User: How can a small helical binder grip a site where acidic and basic side chains sit among hydrophobic ones and an exposed stretch of backbone? The target is the antitoxin component of a toxin-antitoxin system from Nitrospirota, and the design is an 85-residue minibinder.

Target: MSTALTAENEEIKKKIIGTLGLKDSDMKPRERDKGMLTFDAVIRKGIPYAKVRLVKTALNLTDADLAEYLGISLRTLQRKRDSHEKLSIPEGDRLFRIARIFALAVSVLENEEMARKWLQRAQRGLGGRVPIQVIQTEAGAQQVEDLLEKIEFGVLV

Starting binder: AMFEAALRILGDDPELKEKFRKKIKEFAFKNQYDPESGAQLVIDFMEEEGLSPEQRRRILEQLMSQEGFPPEARRKFEEYLRRLQ

Predicted starting complex, target first:
């Protein structure tokens, strides 16, 4: 993935922060923790379950969809979201991944609504798979990122 | 790749290049990834932007000169070029 389409890009980083509902205080790491290490620190500190609602809204997902993506039951998601509980590291990784992929899609397609729809439709570039389902694993996320890079730089046909 | 090559050919005109990038993104959103549809997008773009027949011929000939250029796209460009005369 080129530098233009990574969390190192300030525009993409800002979109990830906004999608996760993070404040500037959450993003003031030590000097050596800039870039992706900033998000590593946030995930390890624990993202509040309340922030899951912001990701749900940003992507226009149902609670059921998001619970499935995070690997938890709908009942668990709803109960913990209204508490002071924080996501586990694996849950935080998954939430960060979907926020990052959404930010990339918005950057590439230059339209939030198009990005939401693109992520939820079967893609011929993914062999007919649906991006939001494919990114449940990091390997699948790499394939979605590769497709977005192809779209950005015109490597389609 | 056809679109990547087209972007390089258009590189001398940043405004036109940016317009083509947007067409590529619309193409991807329409979930059309076959070479014939890609060729049609290039043709449509050149017409929409009002490129002269000479510019259109030069661009298509440069694209077709690429190694491994898809036969179905080549046929579409050649048919188009015949109608330009």
């Amino acid at each position: 993935m080129s530098t233009a389409l990574t969390a190192e890009n300030e525009e993409i980083k800002k979109k990830i922060i906004g999608t996760l509902g993070l404040k500037d205080s959450d993003m003031k790491p030590r000097e050596r923790d800039k870039g992706m290490l900033t998000f590593d620190a946030v995930i390890r500190k624990g993202i509040p379950y309340a922030k899951v609602r912001l990701v749900k809204t940003a992507l226009n997902l149902t609670d059921a969809d998001l619970a499935e993506y995070l690997g938890i039951s709908l009942r668990t998601l709803q109960r913990k979201r209204d508490s002071h509980e924080k996501l586990s590291i694996p849950e935080g990784d998954r939430l960060f991944r979907i926020a990052r992929i959404f930010a990339l899609a918005v950057s590439v397609l230059e339209n939030e609504e198009m990005a939401r729809k693109w992520l939820q439709r079967a893609q011929r570039g993914l062999g007919g798979r649906v991006p939001i389902q494919v990114i449940q694993t990091e390997a699948g996320a790499q394939q979605v990122e590769d497709l977005l890079e192809k779209i950005e730089f015109g490597v389609l046909v | 790749a056809m679109f990547e090559a087209a972007l390089r050919i258009l590189g001398d005109d940043p405004e036109l290049k940016e317009k083509f990038r947007k067409k590529i993104k619309e193409f991807a959103f329409k979930n059309q990834y076959d070479p014939e549809s890609g060729a049609q997008l290039v043709i449509d773009f050149m017409e929409e932007e009002g490129l002269s027949p000479e510019q259109r011929r030069r661009i298509l000939e440069q694209l077709m000169s690429q190694e491994g250029f898809p036969p179905e796209a080549r046929r579409k460009f050649e048919e188009y070029l015949r109608r330009l005369q």

Model: It has to cover nonpolar surface while finding partners for any polar groups it takes out of water. None of these binders has been made or tested, so all structures and binding effects are predictions.

At the start, binder M2 and E4 form backbone hydrogen bonds with V157 and G154 in the target's C-terminal tail, and binder F3, I24 and F27 lie against that tail. On the binder's second helix, R21, K22 and K25 form salt bridges with target E110, and R21 and K25 also reach target E152. Binder F29 meets target M114, K117 and R121, while binder loop residues N31 and Y33 sit by target R124.

User: Tell me whether the Y33G mutant gains or loses affinity for the target.

Model: Neither; predicted affinity is about the same. Binder Y33 rests against target R124 and L156, whereas glycine keeps no lasting contact, and the binder adopts a different pose. The ring seems dispensable, although the changed pose complicates that reading. The starting design remains the baseline.

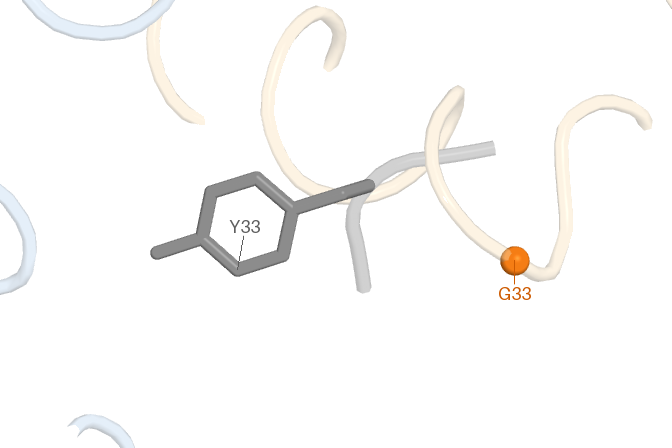
Y33G with the old binder laid onto the new pose, old side chain in gray and new residue in orange; target residues, blue in close-ups, are too distant to draw here. In every panel, a dashed line is a polar contact in that particular model; the text goes by what most predictions agree on, which may be fewer bonds.

User: Categorise F3Q+I24Y: affinity-enhancing, affinity-reducing, or affinity-neutral.

Model: Strongly affinity-reducing, by prediction. In the baseline, F3 on the binder's first helix covers target G154, L156 and V157, and binder I24 also touches G154. The mutant cannot be placed reliably on the target. Glutamine may remove useful nonpolar surface and tyrosine may crowd the tail, but their effects cannot be separated. Neither is kept.

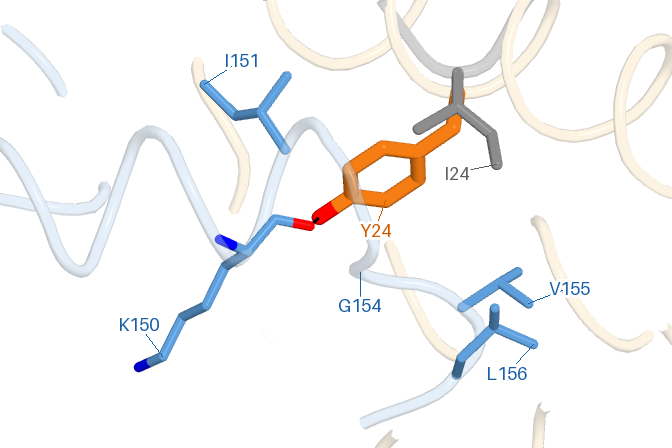
I24Y with target K150, I151, G154, V155 and L156.

User: Does the K25I mutant hold on to the target more tightly?

Model: Seemingly not; its predicted grip loosens. Binder K25 bridges target E110 and E152, lies against target V108 and hydrogen-bonds to its backbone. Isoleucine can make none of the polar interactions, and no dependable binding arrangement emerges. This version of the binder appears to rely on the lysine, so the baseline stands.

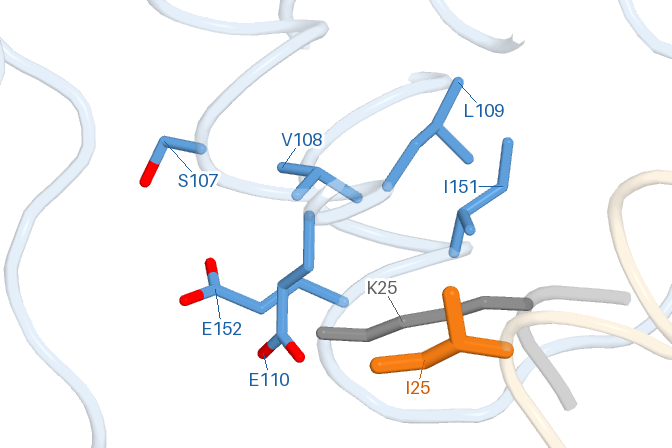
K25I beside target V108, L109, E110 and E152.

User: Is E26L harmful or helpful?

Model: Helpful, according to the prediction. Neither glutamate nor leucine at this second-helix position makes steady contact with the target. Elsewhere, binder K25 now nestles against target E152, and binder Y33 against target G125. Leucine might stabilise the helix or adjust its seating, though no direct contact explains the gain. The E26L mutant becomes the baseline.

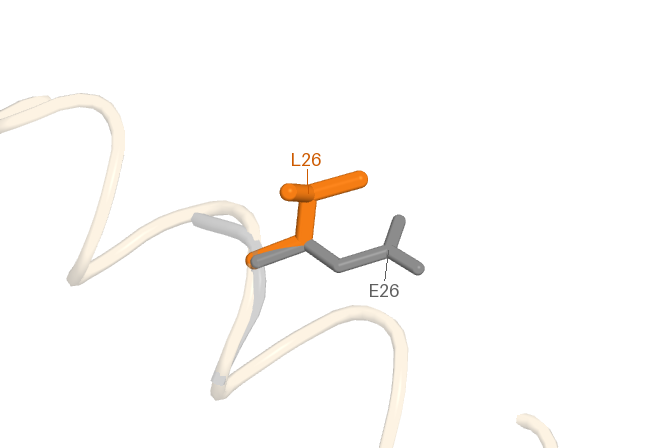
E26L, with no target residue near enough to draw.

User: With E26L in place, tell me whether K25I gains or loses affinity.

Model: It is predicted to lose a great deal. Binder K25 still has its salt bridges to target E110 and E152 and its hydrogen bond to the target V108 backbone, now with added packing against E152. With isoleucine, the binder's placement is again uncertain. E26L apparently cannot make up for losing that network, and K25 stays.

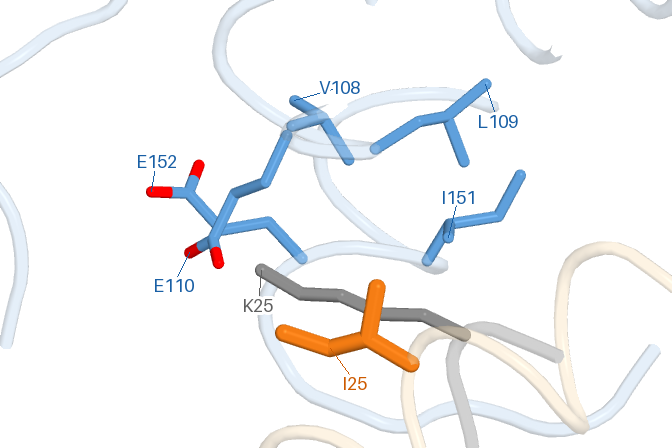
K25I in the E26L background, with target V108, L109, E110, I151 and E152.

User: How would you categorise R21V: enhancing, reducing or neutral for affinity?

Model: Affinity-reducing, with a large computed loss. In this baseline, binder R21 hydrogen-bonds to the backbone of target E152, which valine only grazes. New contacts appear elsewhere: binder Y33 hydrogen-bonds to target W118 and Q123, and binder D34 pairs with target R124. Binder E18 also loses its close approach to the like-charged target E110. These changes do not compensate, which suggests that arginine's reach and charge matter near this acidic patch. R21 is retained.

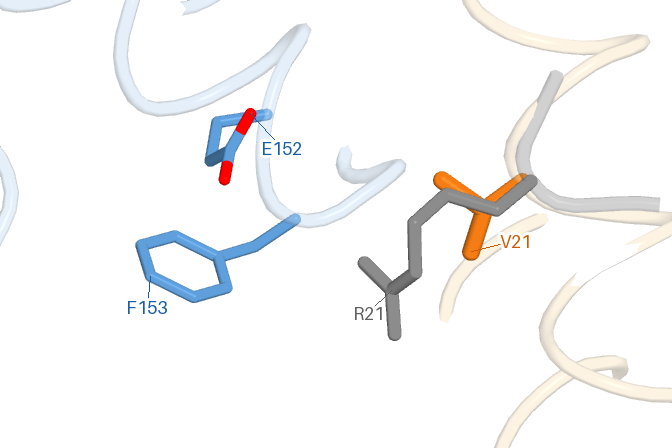
R21V with target E152 and F153.

User: Does the A6L+Y33G mutant hold the target more tightly?

Model: Seemingly yes, as modelled. Position 6, on the binder's first helix, has no persistent target contact as either residue. Binder Y33 lies against target R124, G125 and L156, while glycine just brushes target R124, L156 and V157. Packing is also lost between binder F3 and target L156, and between binder K25 and target E152.

These contacts do not explain the gain. Leucine may firm up the binder while glycine frees its loop. Y33G alone is about neutral in the starting design, but that is a different background, so neither mutation can take the credit. Both join E26L in the baseline.

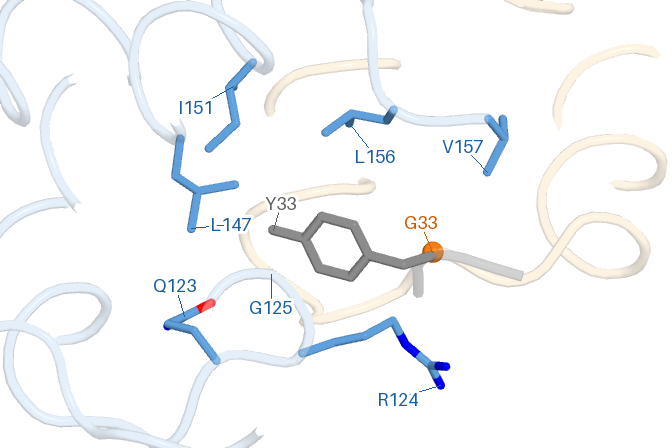
Y33G with target Q123, R124, G125, L156 and V157 among the residues drawn.

User: Is F29Y harmful or helpful?

Model: Neither, apparently; predicted binding is similar. Both rings lie against target M114 and K117, and tyrosine adds a hydrogen bond to target R121. Such a bond may only replace those the same groups make with water. The baseline keeps F29.

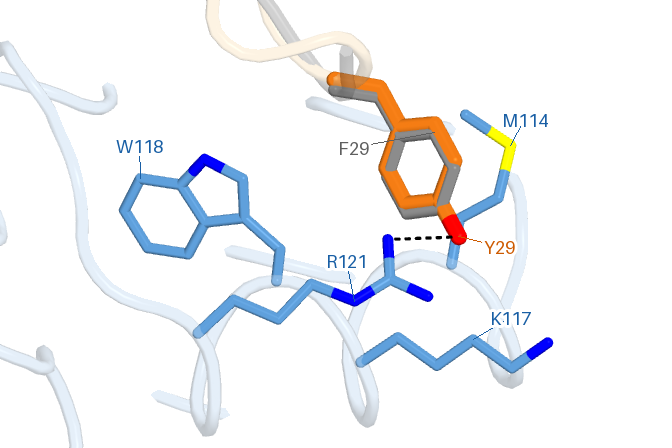
F29Y with target M114, K117, W118 and R121.

User: Tell me whether F27L gains or loses affinity.

Model: It loses predicted affinity. Binder F27 reaches from the second helix to target L156 and V157, while leucine maintains no contact with the target. Binder K25 regains its packing against target E152, but that is not enough. The ring probably offers a reach and breadth that leucine lacks, so F27 stays.

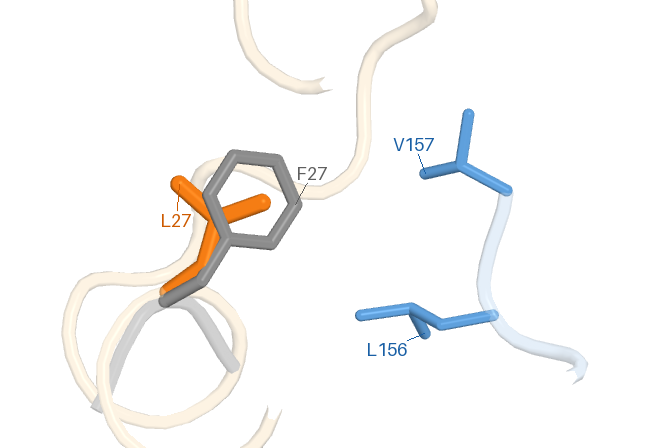
F27L with target L156 and V157.

User: Categorise K25I on the A6L+E26L+Y33G baseline: enhancing, reducing or neutral.

Model: Affinity-enhancing, in this prediction. The binder gives up the lysine's salt bridges to target E110 and E152 and its contacts with target V108. Isoleucine instead settles against target L109 and E110, and binder A1 picks up contact with target V155.

The same mutation is unfavourable in both earlier backgrounds, and only A6L+Y33G separates this one from the E26L background. That pair plausibly lets the helix sit where nonpolar packing can replace the charged network. K25I enters the baseline.

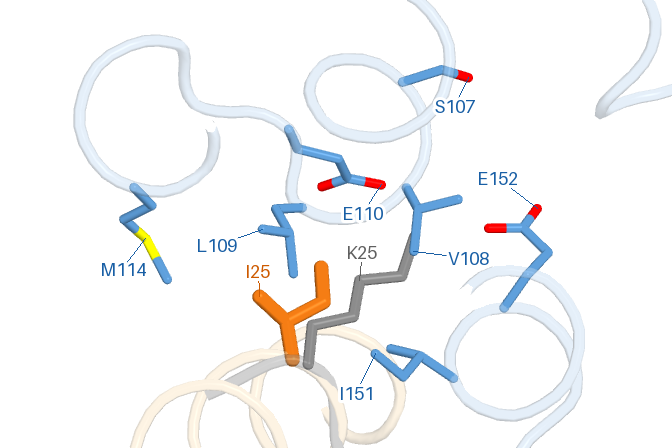
K25I in the A6L+E26L+Y33G background, with target V108, L109, E110, M114 and E152.

User: Does R21Q+I25V hold on more tightly?

Model: Seemingly not; its computed grip loosens sharply. In the baseline, binder R21 forms salt bridges with target E110 and E152, and binder I25 touches target L109 and E110. The mutant has no trustworthy bound arrangement. Glutamine removes a charge and valine shortens a nonpolar side chain, so either or both could be responsible. Neither is carried forward.

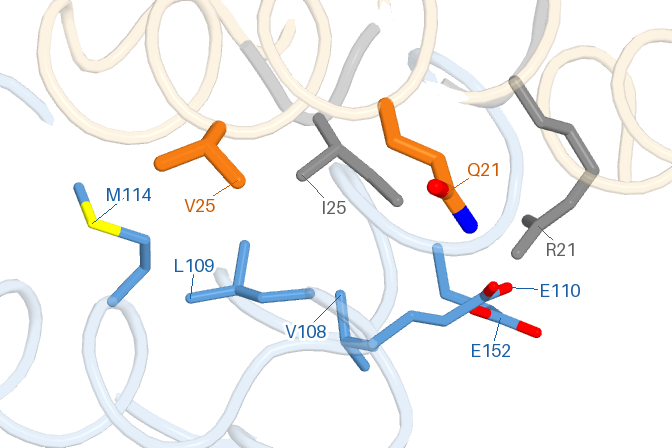
R21Q+I25V with target V108, L109, E110, M114 and E152.

User: Is I25M harmful or helpful?

Model: Very harmful, the prediction suggests. Where isoleucine fits against target L109 and E110, methionine leaves the binder's position unresolved. Hydrophobicity alone is evidently insufficient. In this background, the compact, branched isoleucine may fit better than a long, flexible chain, and it stays.

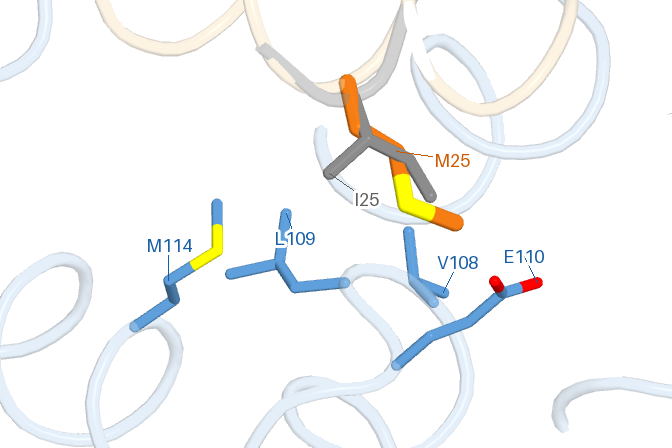
I25M laid onto the earlier design's pose, with target V108, L109, E110 and M114.

User: Tell me whether the G33F mutant gains or loses affinity.

Model: It is expected to lose heavily. Binder G33 skims target R124, L156 and V157, whereas phenylalanine leans on target R121 and the pose shifts. Binder M2, F3 and L26 gain contacts with target G154, F153 and M114, respectively. However, binder M2 loses its backbone hydrogen bond and packing with target V157, and binder A1 leaves target V155.

The ring may draw the binder out of register with the tail. Tyrosine at this position coexists with those tail contacts in the starting design, so the penalty may depend on the background or on the particular ring. G33 is retained.

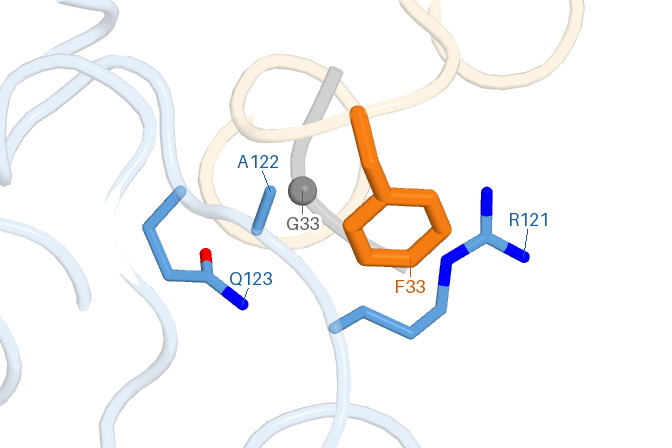
G33F with the old binder laid onto the new pose, beside target R121, A122 and Q123.

User: Categorise F29L: affinity-enhancing, affinity-reducing, or affinity-neutral.

Model: Affinity-reducing, as computed. Binder F29 contacts target M114 and K117, while leucine keeps M114 but trades K117 for target L109. Since tyrosine is tolerated in an earlier baseline, a flat aromatic face probably suits the methionine and the lysine's hydrocarbon stem. The baseline is unchanged.

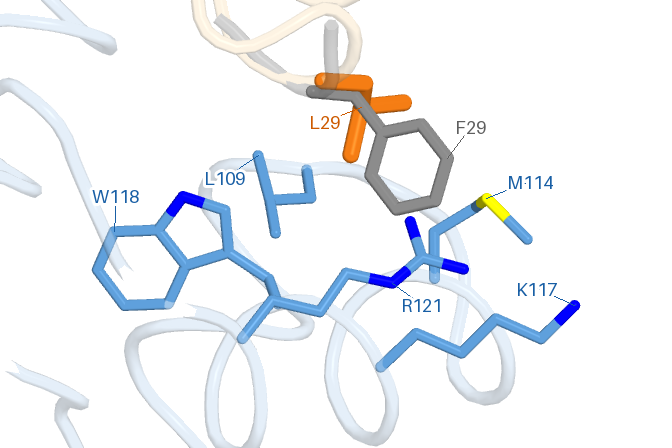
F29L with target L109, M114, K117, W118 and R121.

User: Does I24G+P35Q hold on to the target more tightly?

Model: Seemingly not; its predicted grip is far looser. Glycine loses the contact that binder I24 makes with target G154. On the binder's third helix, P35 only grazes target V157, and glutamine makes similarly light contact with target L156 and V157. Binder F27 also loses its packing against target L156, as does binder N31 against target R124. Glycine could leave a gap and weaken the second helix, but the proline replacement may contribute too. Neither is kept.

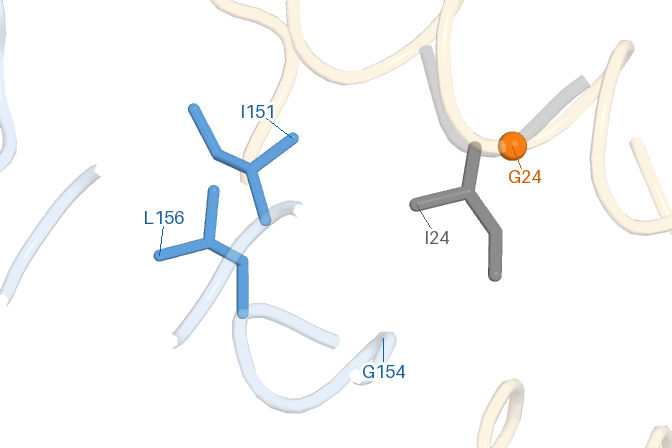
I24G with target I151, G154 and L156.

User: Which design comes out best overall?

Model: The A6L+K25I+E26L+Y33G mutant, which is predicted to bind far better than the start and has a confidently modelled interface.

Its sequence: AMFEALLRILGDDPELKEKFRKKIILFAFKNQGDPESGAQLVIDFMEEEGLSPEQRRRILEQLMSQEGFPPEARRKFEEYLRRLQ

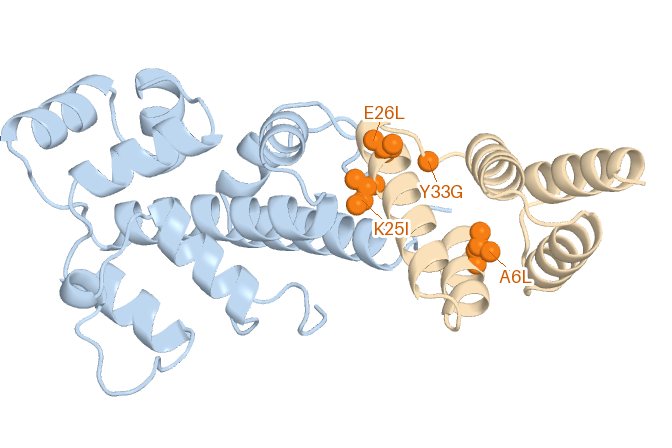
The whole final complex, with the target pale blue, the binder pale orange and the side chains that differ from the start as orange spheres.

User: What does this target want from a binder?

Model: At the target's tail, the predictions favor backbone pairing from binder M2 and E4, supported by nonpolar side chains at binder positions 3, 24 and 27. Phenylalanine is preferred to leucine at 27, while the evidence for F3 and I24 comes only from double mutants.

Along the binder's second helix, they favor arginine at 21 facing target E110 and E152, and an aromatic ring at 29 against target M114 and K117. Binder K22, A28 and N31 add contacts with target E110, I151 and R124, respectively, though no mutant probes them. At binder position 25, lysine is preferred until A6L+Y33G joins E26L, after which isoleucine against target L109 does better. The binder's leucines at 6 and 26 make no steady target contact, so positions off the interface deserve attention too.

The predictions argue against a short, uncharged residue at binder position 21, leucine in place of the rings at 27 or 29 and, in the final background, methionine at 25 or phenylalanine at 33. They favor a binder that stays paired with the tail, keeps a positive charge by the acidic patch and matches the shape of the neighbouring hydrophobic surface.